Reading an antibody interface on the RCK domain of YbjL

The surface this antibody covers, on the C-terminal RCK domain of the putative Escherichia coli transport protein YbjL, is a patchwork of helices, a strand and nearby loops, with exposed tyrosines among charged and polar side chains. The binder is an Fv, a pair of heavy and light variable domains.

The target sequence: RGLDTDANRKVYLPVIRAYRVGPELVAWTDGKNLRELGIYRQTGCYIERIRRNGILANPDGDAVLQMGDEIALVGYPDAHARLDPSFRN

The starting binder: VH: QVQLVQSGAEVKKPGASVKVSCKGSGYTFTDGLIHWVRQAPGQRLEWIGEILPFRGYTYYNQKFKGRVTLTVDISASTAYMELSSLRSEDTAVYYCARHVFPGGGGGGYDVWGQGTLVTVSS VL: DVVMTQSPLSLPVTPGEPASISCRSSQSLLNFLGLQFLNWYLQKPGQSPQLLIYGASNRFSGVPDRFSGSGSGTDFTLKISRVEAEDVGVYYCMQAYGTPPTFGQGTKVEIK

Co-folded model of the target and the binder:
Amino acid sequence: RGLDTDANRKVYLPVIRAYRVGPELVAWTDGKNLRELGIYRQTGCYIERIRRNGILANPDGDAVLQMGDEIALVGYPDAHARLDPSFRN
Amino acid sequence: QVQLVQSGAEVKKPGASVKVSCKGSGYTFTDGLIHWVRQAPGQRLEWIGEILPFRGYTYYNQKFKGRVTLTVDISASTAYMELSSLRSEDTAVYYCARHVFPGGGGGGYDVWGQGTLVTVSS
Amino acid sequence: DVVMTQSPLSLPVTPGEPASISCRSSQSLLNFLGLQFLNWYLQKPGQSPQLLIYGASNRFSGVPDRFSGSGSGTDFTLKISRVEAEDVGVYYCMQAYGTPPTFGQGTKVEIK
């Protein structure tokens, strides 16, 4: 997939998956917030929800991801497939 | 076939506001991002901000903080950029552009609107 | 903000000859997924910009194969193997790694 085409997608709606924020992702963020990182531009997924120690946190542009956060990402299957190794311990 | 069609040219006085529309057709409007970029005469392109139509998430260039608002009307497949407190240096052609993500990240602005000239003069 | 610097800013060319445009960023544009956030756009006279290259080296659909992009990290190059009359315009590199995305100054390519 060198080109984005609607015809190559199995579902026009993205899917939601939960991920745990691990050390590789935290290192990359370097303390930057979601606005500074450009998460959607860089991954093709946007954050629907952040859960930290069982408590729902606001996923706005000022949020900073921390080790152990559980995040719900919305994106197409190929975006999720690229992310899986990066989020796992 | 994929198109972004913008509203027509505007002439404004300093201190006024302008709202530019950008109507998408030929694709699922909630896919990807809509960016707004401007170009003053003879100058480089300057990014204004982006909006994710599905969620309404917005990120702005801090240069425009407090003066720019990006919105969408999903049912009309239309994005809007409103710039307030206009100054003569805001005279520029304003573009909307679709951002696509081949392979789930990165990508580029593959479809651009035709541009909207906003002239700010006394 | 990431500063994008293009060279040269003006590039008069003879049709049929090669052209090369350099773009340098003030920081690396490579992310943790191995993606390069460097794009090239062409703005022909009187037109909106059009995407030529994304991810440093990927030719966008419909772009002739005489256009190629290369480079990594902070140093990038756009090459036109044989310039044609329709290639005139201003070429911009753009980084999308950080916020705000930023453009280079532009390289005006014209027939001499």
């Amino acid at each position: 997939r060198g080109l984005d085409t609607d015809a190559n997608r199995k579902v026009y709606l993205p899917v939601i998956r939960a991920y745990r924020v691990g050390p590789e992702l935290v290192a990359w963020t370097d303390g930057k917030n979601l606005r500074e990182l450009g998460i959607y531009r860089q991954t093709g997924c946007y954050i629907e929800r952040i859960r930290r120690n069982g408590i729902l946190a606001n996923p706005d542009g000022d949020a900073v991801l921390q080790m152990g956060d559980e995040i719900a990402l919305v994106g197409y299957p190929d975006a999720h497939a690229r992310l899986d190794p990066s989020f796992r311990n | 076939q994929v198109q972004l069609v913008q509203s027509g040219a505007e002439v404004k006085k300093p201190g006024a506001s302008v709202k530019v529309s950008c109507k998408g057709s030929g694709y699922t409007f909630t896919d990807g991002l809509i960016h707004w970029v401007r170009q003053a005469p003879g100058q480089r392109l300057e990014w204004i901000g982006e909006i994710l139509p599905f969620r309404g998430y917005t990120y702005y260039n801090q240069k425009f903080k407090g003066r720019v608002t990006l919105t969408v009307d999903i049912s009309a497949s239309t994005a809007y950029m409103e710039l307030s407190s206009l100054r003569s240096e805001d005279t520029a052609v304003y573009y909307c552009a679709r951002h696509v993500f081949p392979g789930g990240g990165g990508g580029g602005y593959d479809v651009w609107g035709q541009g909207t000239l906003v002239t700010v003069s006394s | 903000d990431v500063v994008m610097t293009q060279s040269p800013l003006s590039l008069p060319v003879t049709p049929g000859e090669p052209a090369s445009i350099s773009c340098r960023s003030s920081q690396s544009l490579l992310n943790f997924l191995g993606l390069q956030f460097l794009n090239w756009y062409l703005q022909k006279p009187g037109q909106s910009p059009q995407l030529l290259i994304y991810g440093a080296s990927n030719r966008f659909s419909g772009v002739p194969d005489r256009f190629s992009g290369s480079g990594s990290g902070t140093d990038f190059t756009l090459k036109i193997s044989r310039v044609e009359a329709e290639d005139v315009g201003v070429y911009y590199c753009m980084q999308a790694y950080g916020t705000p995305p930023t453009f280079g100054q532009g390289t005006k390519v014209e027939i001499k």

Residues are numbered sequentially along each chain, not by an antibody scheme. The structures and binding effects here are model predictions, so experiments might show something different.

In the starting model, both chains meet around target Arg41. The heavy chain also covers target Tyr40 and Tyr46, while the light chain covers target Gln42 and its surroundings. Each round makes one mutation in the running best and compares the two.

What happens to affinity when heavy Leu33 to Gln is introduced in CDR-H1? Predicted affinity holds steady. Glutamine rests against target Tyr40 as leucine does, suggesting that this contact tolerates a polar side chain of similar size. Elsewhere, heavy Gly103 and light Leu33 lose touch with target Arg82. The starting design remains the running best.

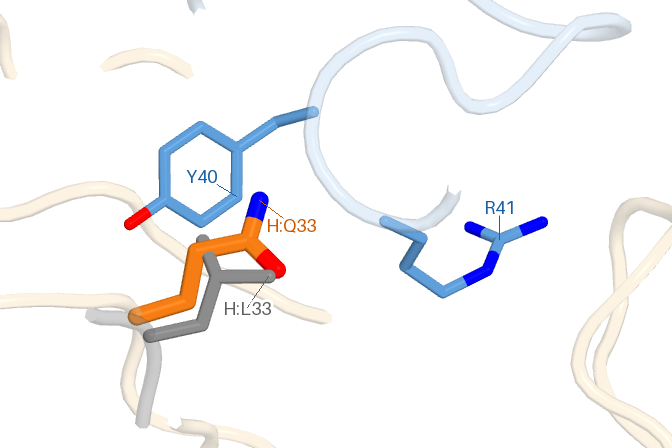
Heavy Leu33 to Gln beside target Tyr40 and Arg41, with the old side chain gray, the new one orange and the target residues blue. The close-ups each come from a single predicted structure, whose polar contacts are dashed; the text follows the consensus of the predictions, so the two can differ.

Is binding preserved, improved, or reduced following light Asn31 to Ser in CDR-L1? Sharply reduced, the model predicts. Asparagine hydrogen-bonds to target Gln42, and serine may be too short to do the same. That is only an inference, since the mutant cannot be placed reliably on the target. Asparagine stays.

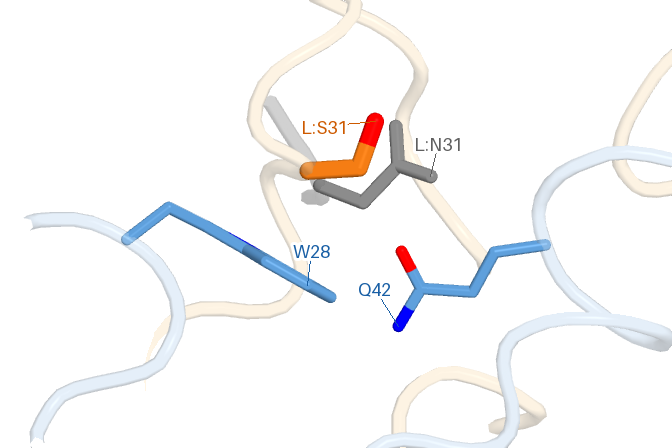
Light Asn31 to Ser, with target Trp28 and Gln42.

Quick check on light Phe37 to Leu in CDR-L1: gain, loss, or wash? A predicted gain. Both side chains lie against target Gln42, but with leucine, heavy Gly106 makes a backbone-to-backbone hydrogen bond with that residue and light Phe32 reaches target Thr43. Packing is lost between heavy Phe54 and target Tyr46, and between light Tyr97 and target Gln42. The smaller side chain may let neighboring loops settle around the helix. This mutation joins the running best.

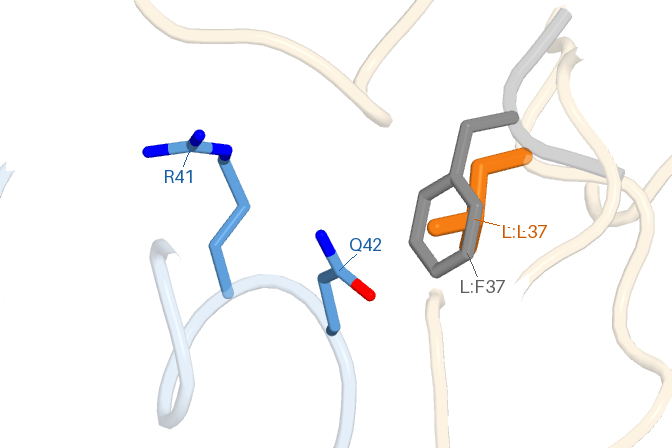
Light Phe37 to Leu, with target Arg41 and Gln42.

What does heavy Asp31 to Lys, in CDR-H1, do to affinity? Computed affinity stays about level. Aspartate's hydrogen bond to target Tyr76 gives way to lysine lying against the same residue. One contact may compensate for the other, and the sign of the charge seems to matter little. Aspartate is kept.

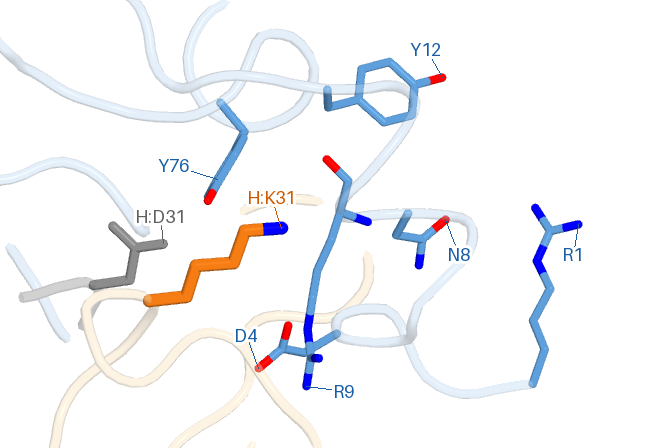
Heavy Asp31 to Lys, with target residues including Asp4, Arg9 and Tyr76.

Does heavy His99 to Phe, in CDR-H3, preserve, improve, or reduce binding? It improves predicted binding. Histidine touches target Arg41, whereas phenylalanine touches both Arg41 and Tyr40. A flat, nonpolar ring plausibly suits the tyrosine ring and the arginine's planar, charged tip.

The neighbors adjust too. Heavy His35 meets target Arg41, heavy Tyr57 meets target Pro59, and heavy Phe101 trades target Tyr40 for Thr43. Heavy Leu52 also leaves Tyr40, and heavy Gly103 loses its hydrogen bond to target Arg82. Heavy Phe99 is carried forward alongside light Leu37.

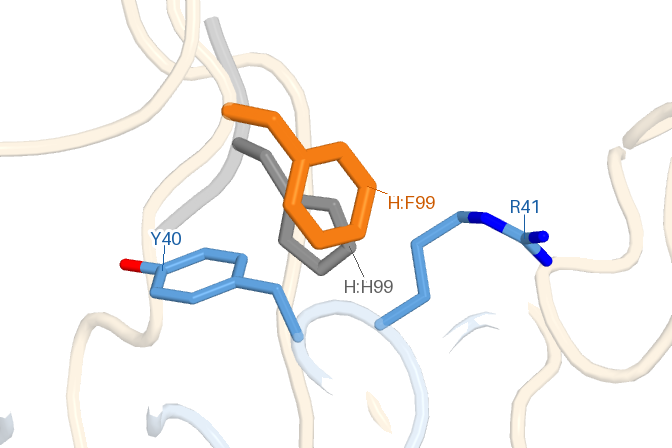
Heavy His99 to Phe, with target Tyr40 and Arg41.

Heavy Phe54 to Arg in CDR-H2: gain, loss, or wash? A wash in the model. Phenylalanine only grazes target Tyr46 and Glu48, while arginine forms a salt bridge with Glu48. The cost of pulling charges out of water may cancel the benefit, as may a new approach between two negative residues, heavy Asp110 and target Asp6. The running best is unchanged.

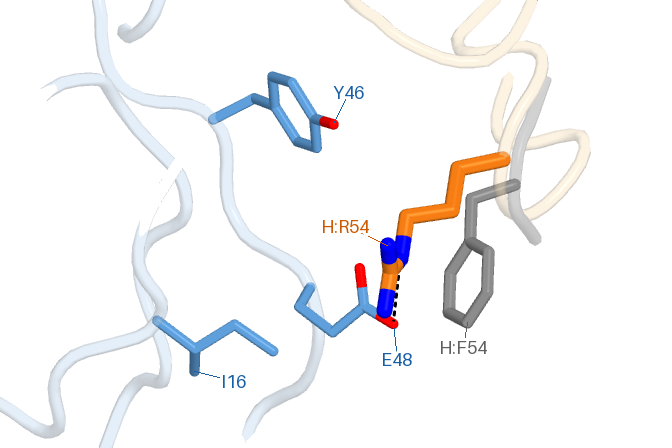
Heavy Phe54 to Arg, with target Ile16, Tyr46 and Glu48.

How does affinity respond to heavy Arg55 to Lys, next door in CDR-H2? It is predicted to hold steady. Lysine keeps the salt bridge to target Glu48, so either long, positive side chain appears to serve. Light Phe32 also picks up target Phe87. Arginine remains in place.

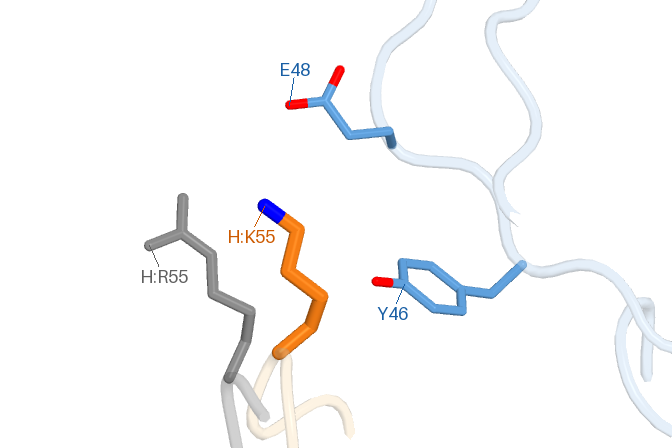
Heavy Arg55 to Lys near target Tyr46 and Glu48, with the old binder laid onto the new pose.

Is binding preserved, improved, or reduced after heavy Asp31 to Glu? Preserved, by prediction. In the running best, aspartate now has a salt bridge to target Arg9 as well as its hydrogen bond to target Tyr76. The longer glutamate merely brushes Tyr76, which suggests those polar contacts contribute little overall. Aspartate stays again.

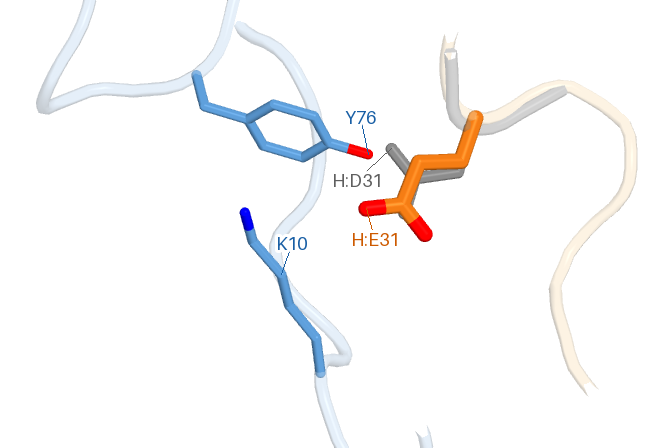
Heavy Asp31 to Glu near target Lys10 and Tyr76, with the old binder overlaid on the new pose.

Quick check on light Pro101 to Leu in CDR-L3: gain, loss, or wash? A predicted loss. Either residue sits against target Arg41, but with leucine, heavy His35 loses that arginine and heavy Arg55 loses its salt bridge to target Glu48. Other contacts shift, including new hydrogen bonds from heavy Tyr57 to the backbone of target Pro59 and Asp60. Compact, rigid proline may help seat both chains, and it is retained.

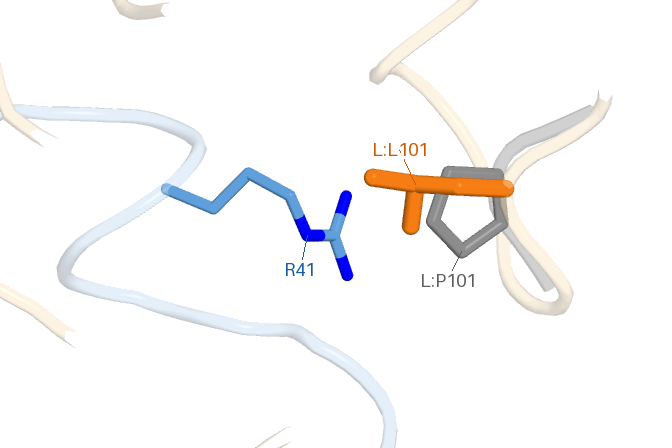
Light Pro101 to Leu near target Arg41, with the old binder laid onto the new pose.

What happens to affinity with heavy Arg55 to Val? Predicted affinity falls steeply. The salt bridge to target Glu48 disappears, and the binder adopts a different pose in which valine just skims target Ala18. Given that lysine is tolerated, the likely requirement is a positive charge with enough reach. The running best keeps arginine.

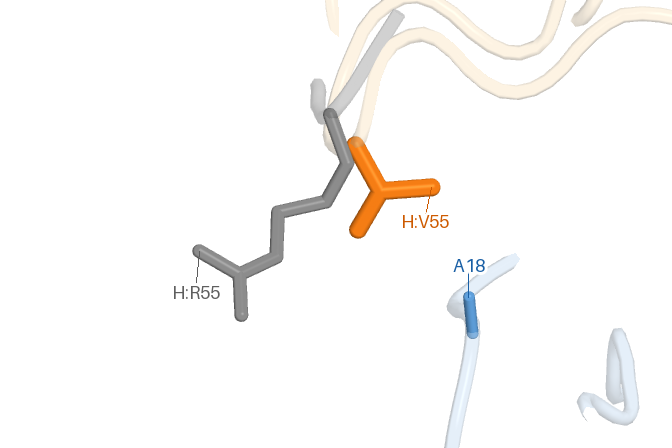
Heavy Arg55 to Val near target Ala18, with the old binder overlaid on the new pose.

Does heavy Tyr57 to Val, in CDR-H2, leave binding preserved, improved, or reduced? Preserved, as modelled. Tyrosine leans on target Pro59, while valine finds no consistent partner. Aromatic rings often pair well with proline, but this pairing seems dispensable. The mutation is not carried forward.

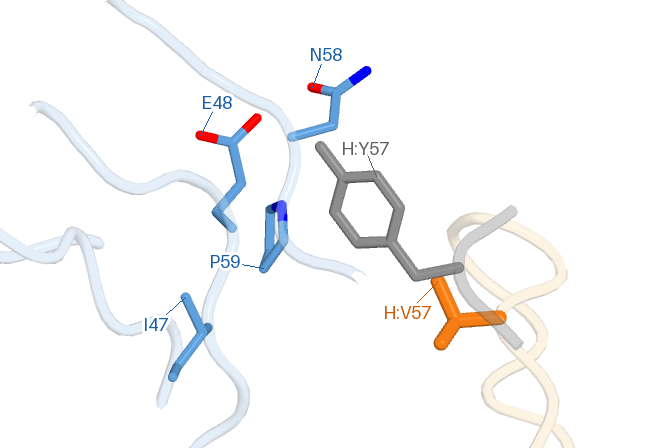
Heavy Tyr57 to Val, with target Ile47, Glu48, Asn58 and Pro59.

Is heavy Leu52 to Val, also in CDR-H2, a gain, a loss, or a wash? A computed gain. Valine keeps leucine's contact with target Tyr46, and heavy Phe54 now settles against that ring too. Heavy Gln62 reaches target Arg35 and light Leu33 contacts target Arg82, while light Phe32 leaves target Ser86. A shorter hydrophobic side chain may let the loop fit the target strand more closely. Valine enters the running best.

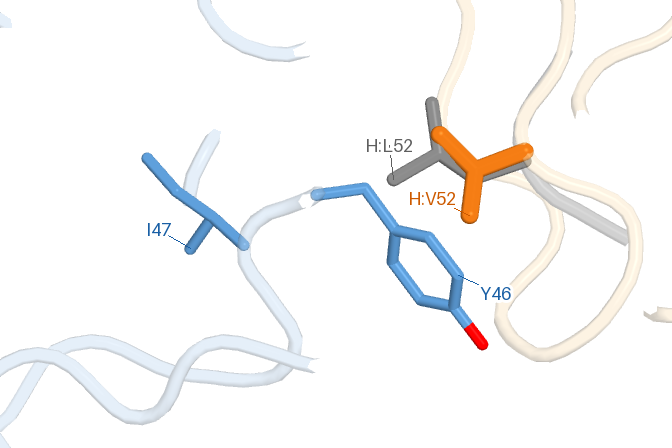
Heavy Leu52 to Val, with target Tyr46 and Ile47.

What does heavy Phe99 to Leu do to affinity? Predicted affinity drops a long way. Leucine still touches target Tyr40 and Arg41, and heavy Phe101 regains Tyr40. However, heavy Glu50 loses its salt bridge to Arg41, and light Leu33 leaves target Arg82. Hydrophobicity alone seems insufficient: an aromatic face may hold Arg41 in position for its other partners. Phenylalanine stays.

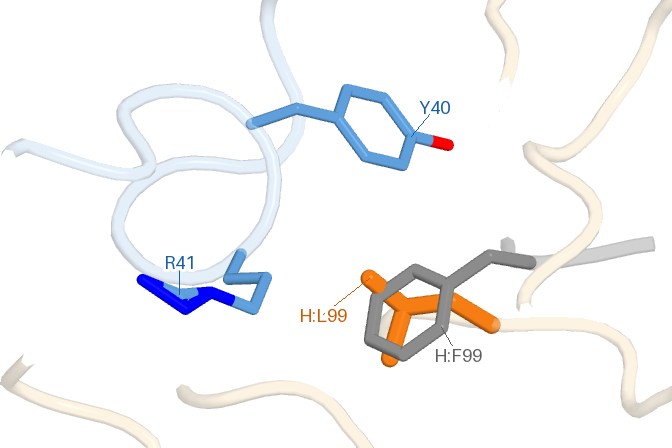
Heavy Phe99 to Leu, with target Tyr40 and Arg41.

Is binding preserved, improved, or reduced following light Ala96 to Pro in CDR-L3? It is expected to be preserved. Both residues nestle against target Arg41 and hydrogen-bond to it through the backbone. Proline lacks an amide hydrogen but keeps its carbonyl, which is presumably all this bond needs. Alanine is kept.

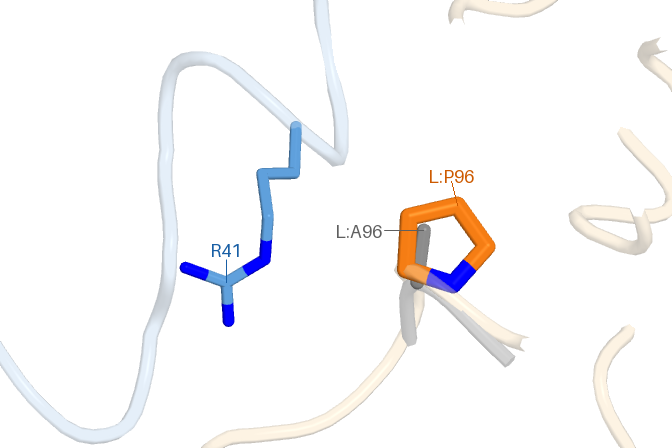
Light Ala96 to Pro, with target Arg41.

Heavy Leu33 to Tyr: gain, loss, or wash? A loss, the model predicts. Tyrosine contacts target Tyr40 and Tyr46, as leucine now does. Yet heavy Phe54 and Tyr57 stop packing against target Glu48, and heavy Asp31 loses its salt bridge to target Arg9, though light Phe32 gains target Leu25. Since glutamine is tolerated in the starting design, bulk is a likelier cause than polarity. Leucine remains.

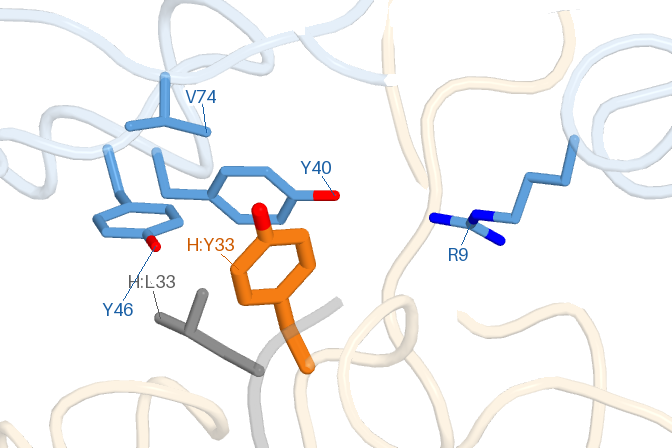
Heavy Leu33 to Tyr, with target Arg9, Tyr40, Tyr46 and Val74.

The top-ranked variant in the series combines light Phe37 to Leu, heavy His99 to Phe and heavy Leu52 to Val. It is predicted to bind far better than the start, and its interface is modelled with confidence.

Its sequence: VH: QVQLVQSGAEVKKPGASVKVSCKGSGYTFTDGLIHWVRQAPGQRLEWIGEIVPFRGYTYYNQKFKGRVTLTVDISASTAYMELSSLRSEDTAVYYCARFVFPGGGGGGYDVWGQGTLVTVSS VL: DVVMTQSPLSLPVTPGEPASISCRSSQSLLNFLGLQLLNWYLQKPGQSPQLLIYGASNRFSGVPDRFSGSGSGTDFTLKISRVEAEDVGVYYCMQAYGTPPTFGQGTKVEIK

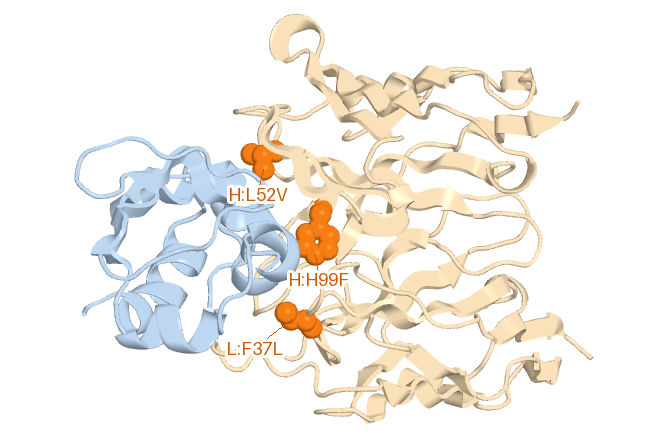
The whole final complex, with the target pale blue, the binder pale orange and the side chains that differ from the start as orange spheres.

So what does this target want? The predictions favor a binder that encloses target Arg41, with phenylalanine at heavy 99, a salt bridge from heavy Glu50, proline at light 101 and hydrogen bonds from the CDR-L3 backbone. Beside it, target Gln42 is best served by a hydrogen-bonding asparagine at light 31 and leucine rather than phenylalanine at light 37. Along the strand, they favor a small hydrophobic residue at heavy 52 against target Tyr46, and arginine or lysine at heavy 55 opposite target Glu48.

Heavy 31, 54 and 57 and light 96 accept the substitutions tried with little predicted effect. The changes to avoid, according to the model, are a bulky ring at heavy 33, leucine at light 101 and, above all, shortening light 31 to serine, swapping the ring at heavy 99 for leucine, or replacing the long, positive side chain at heavy 55 with a short, neutral one.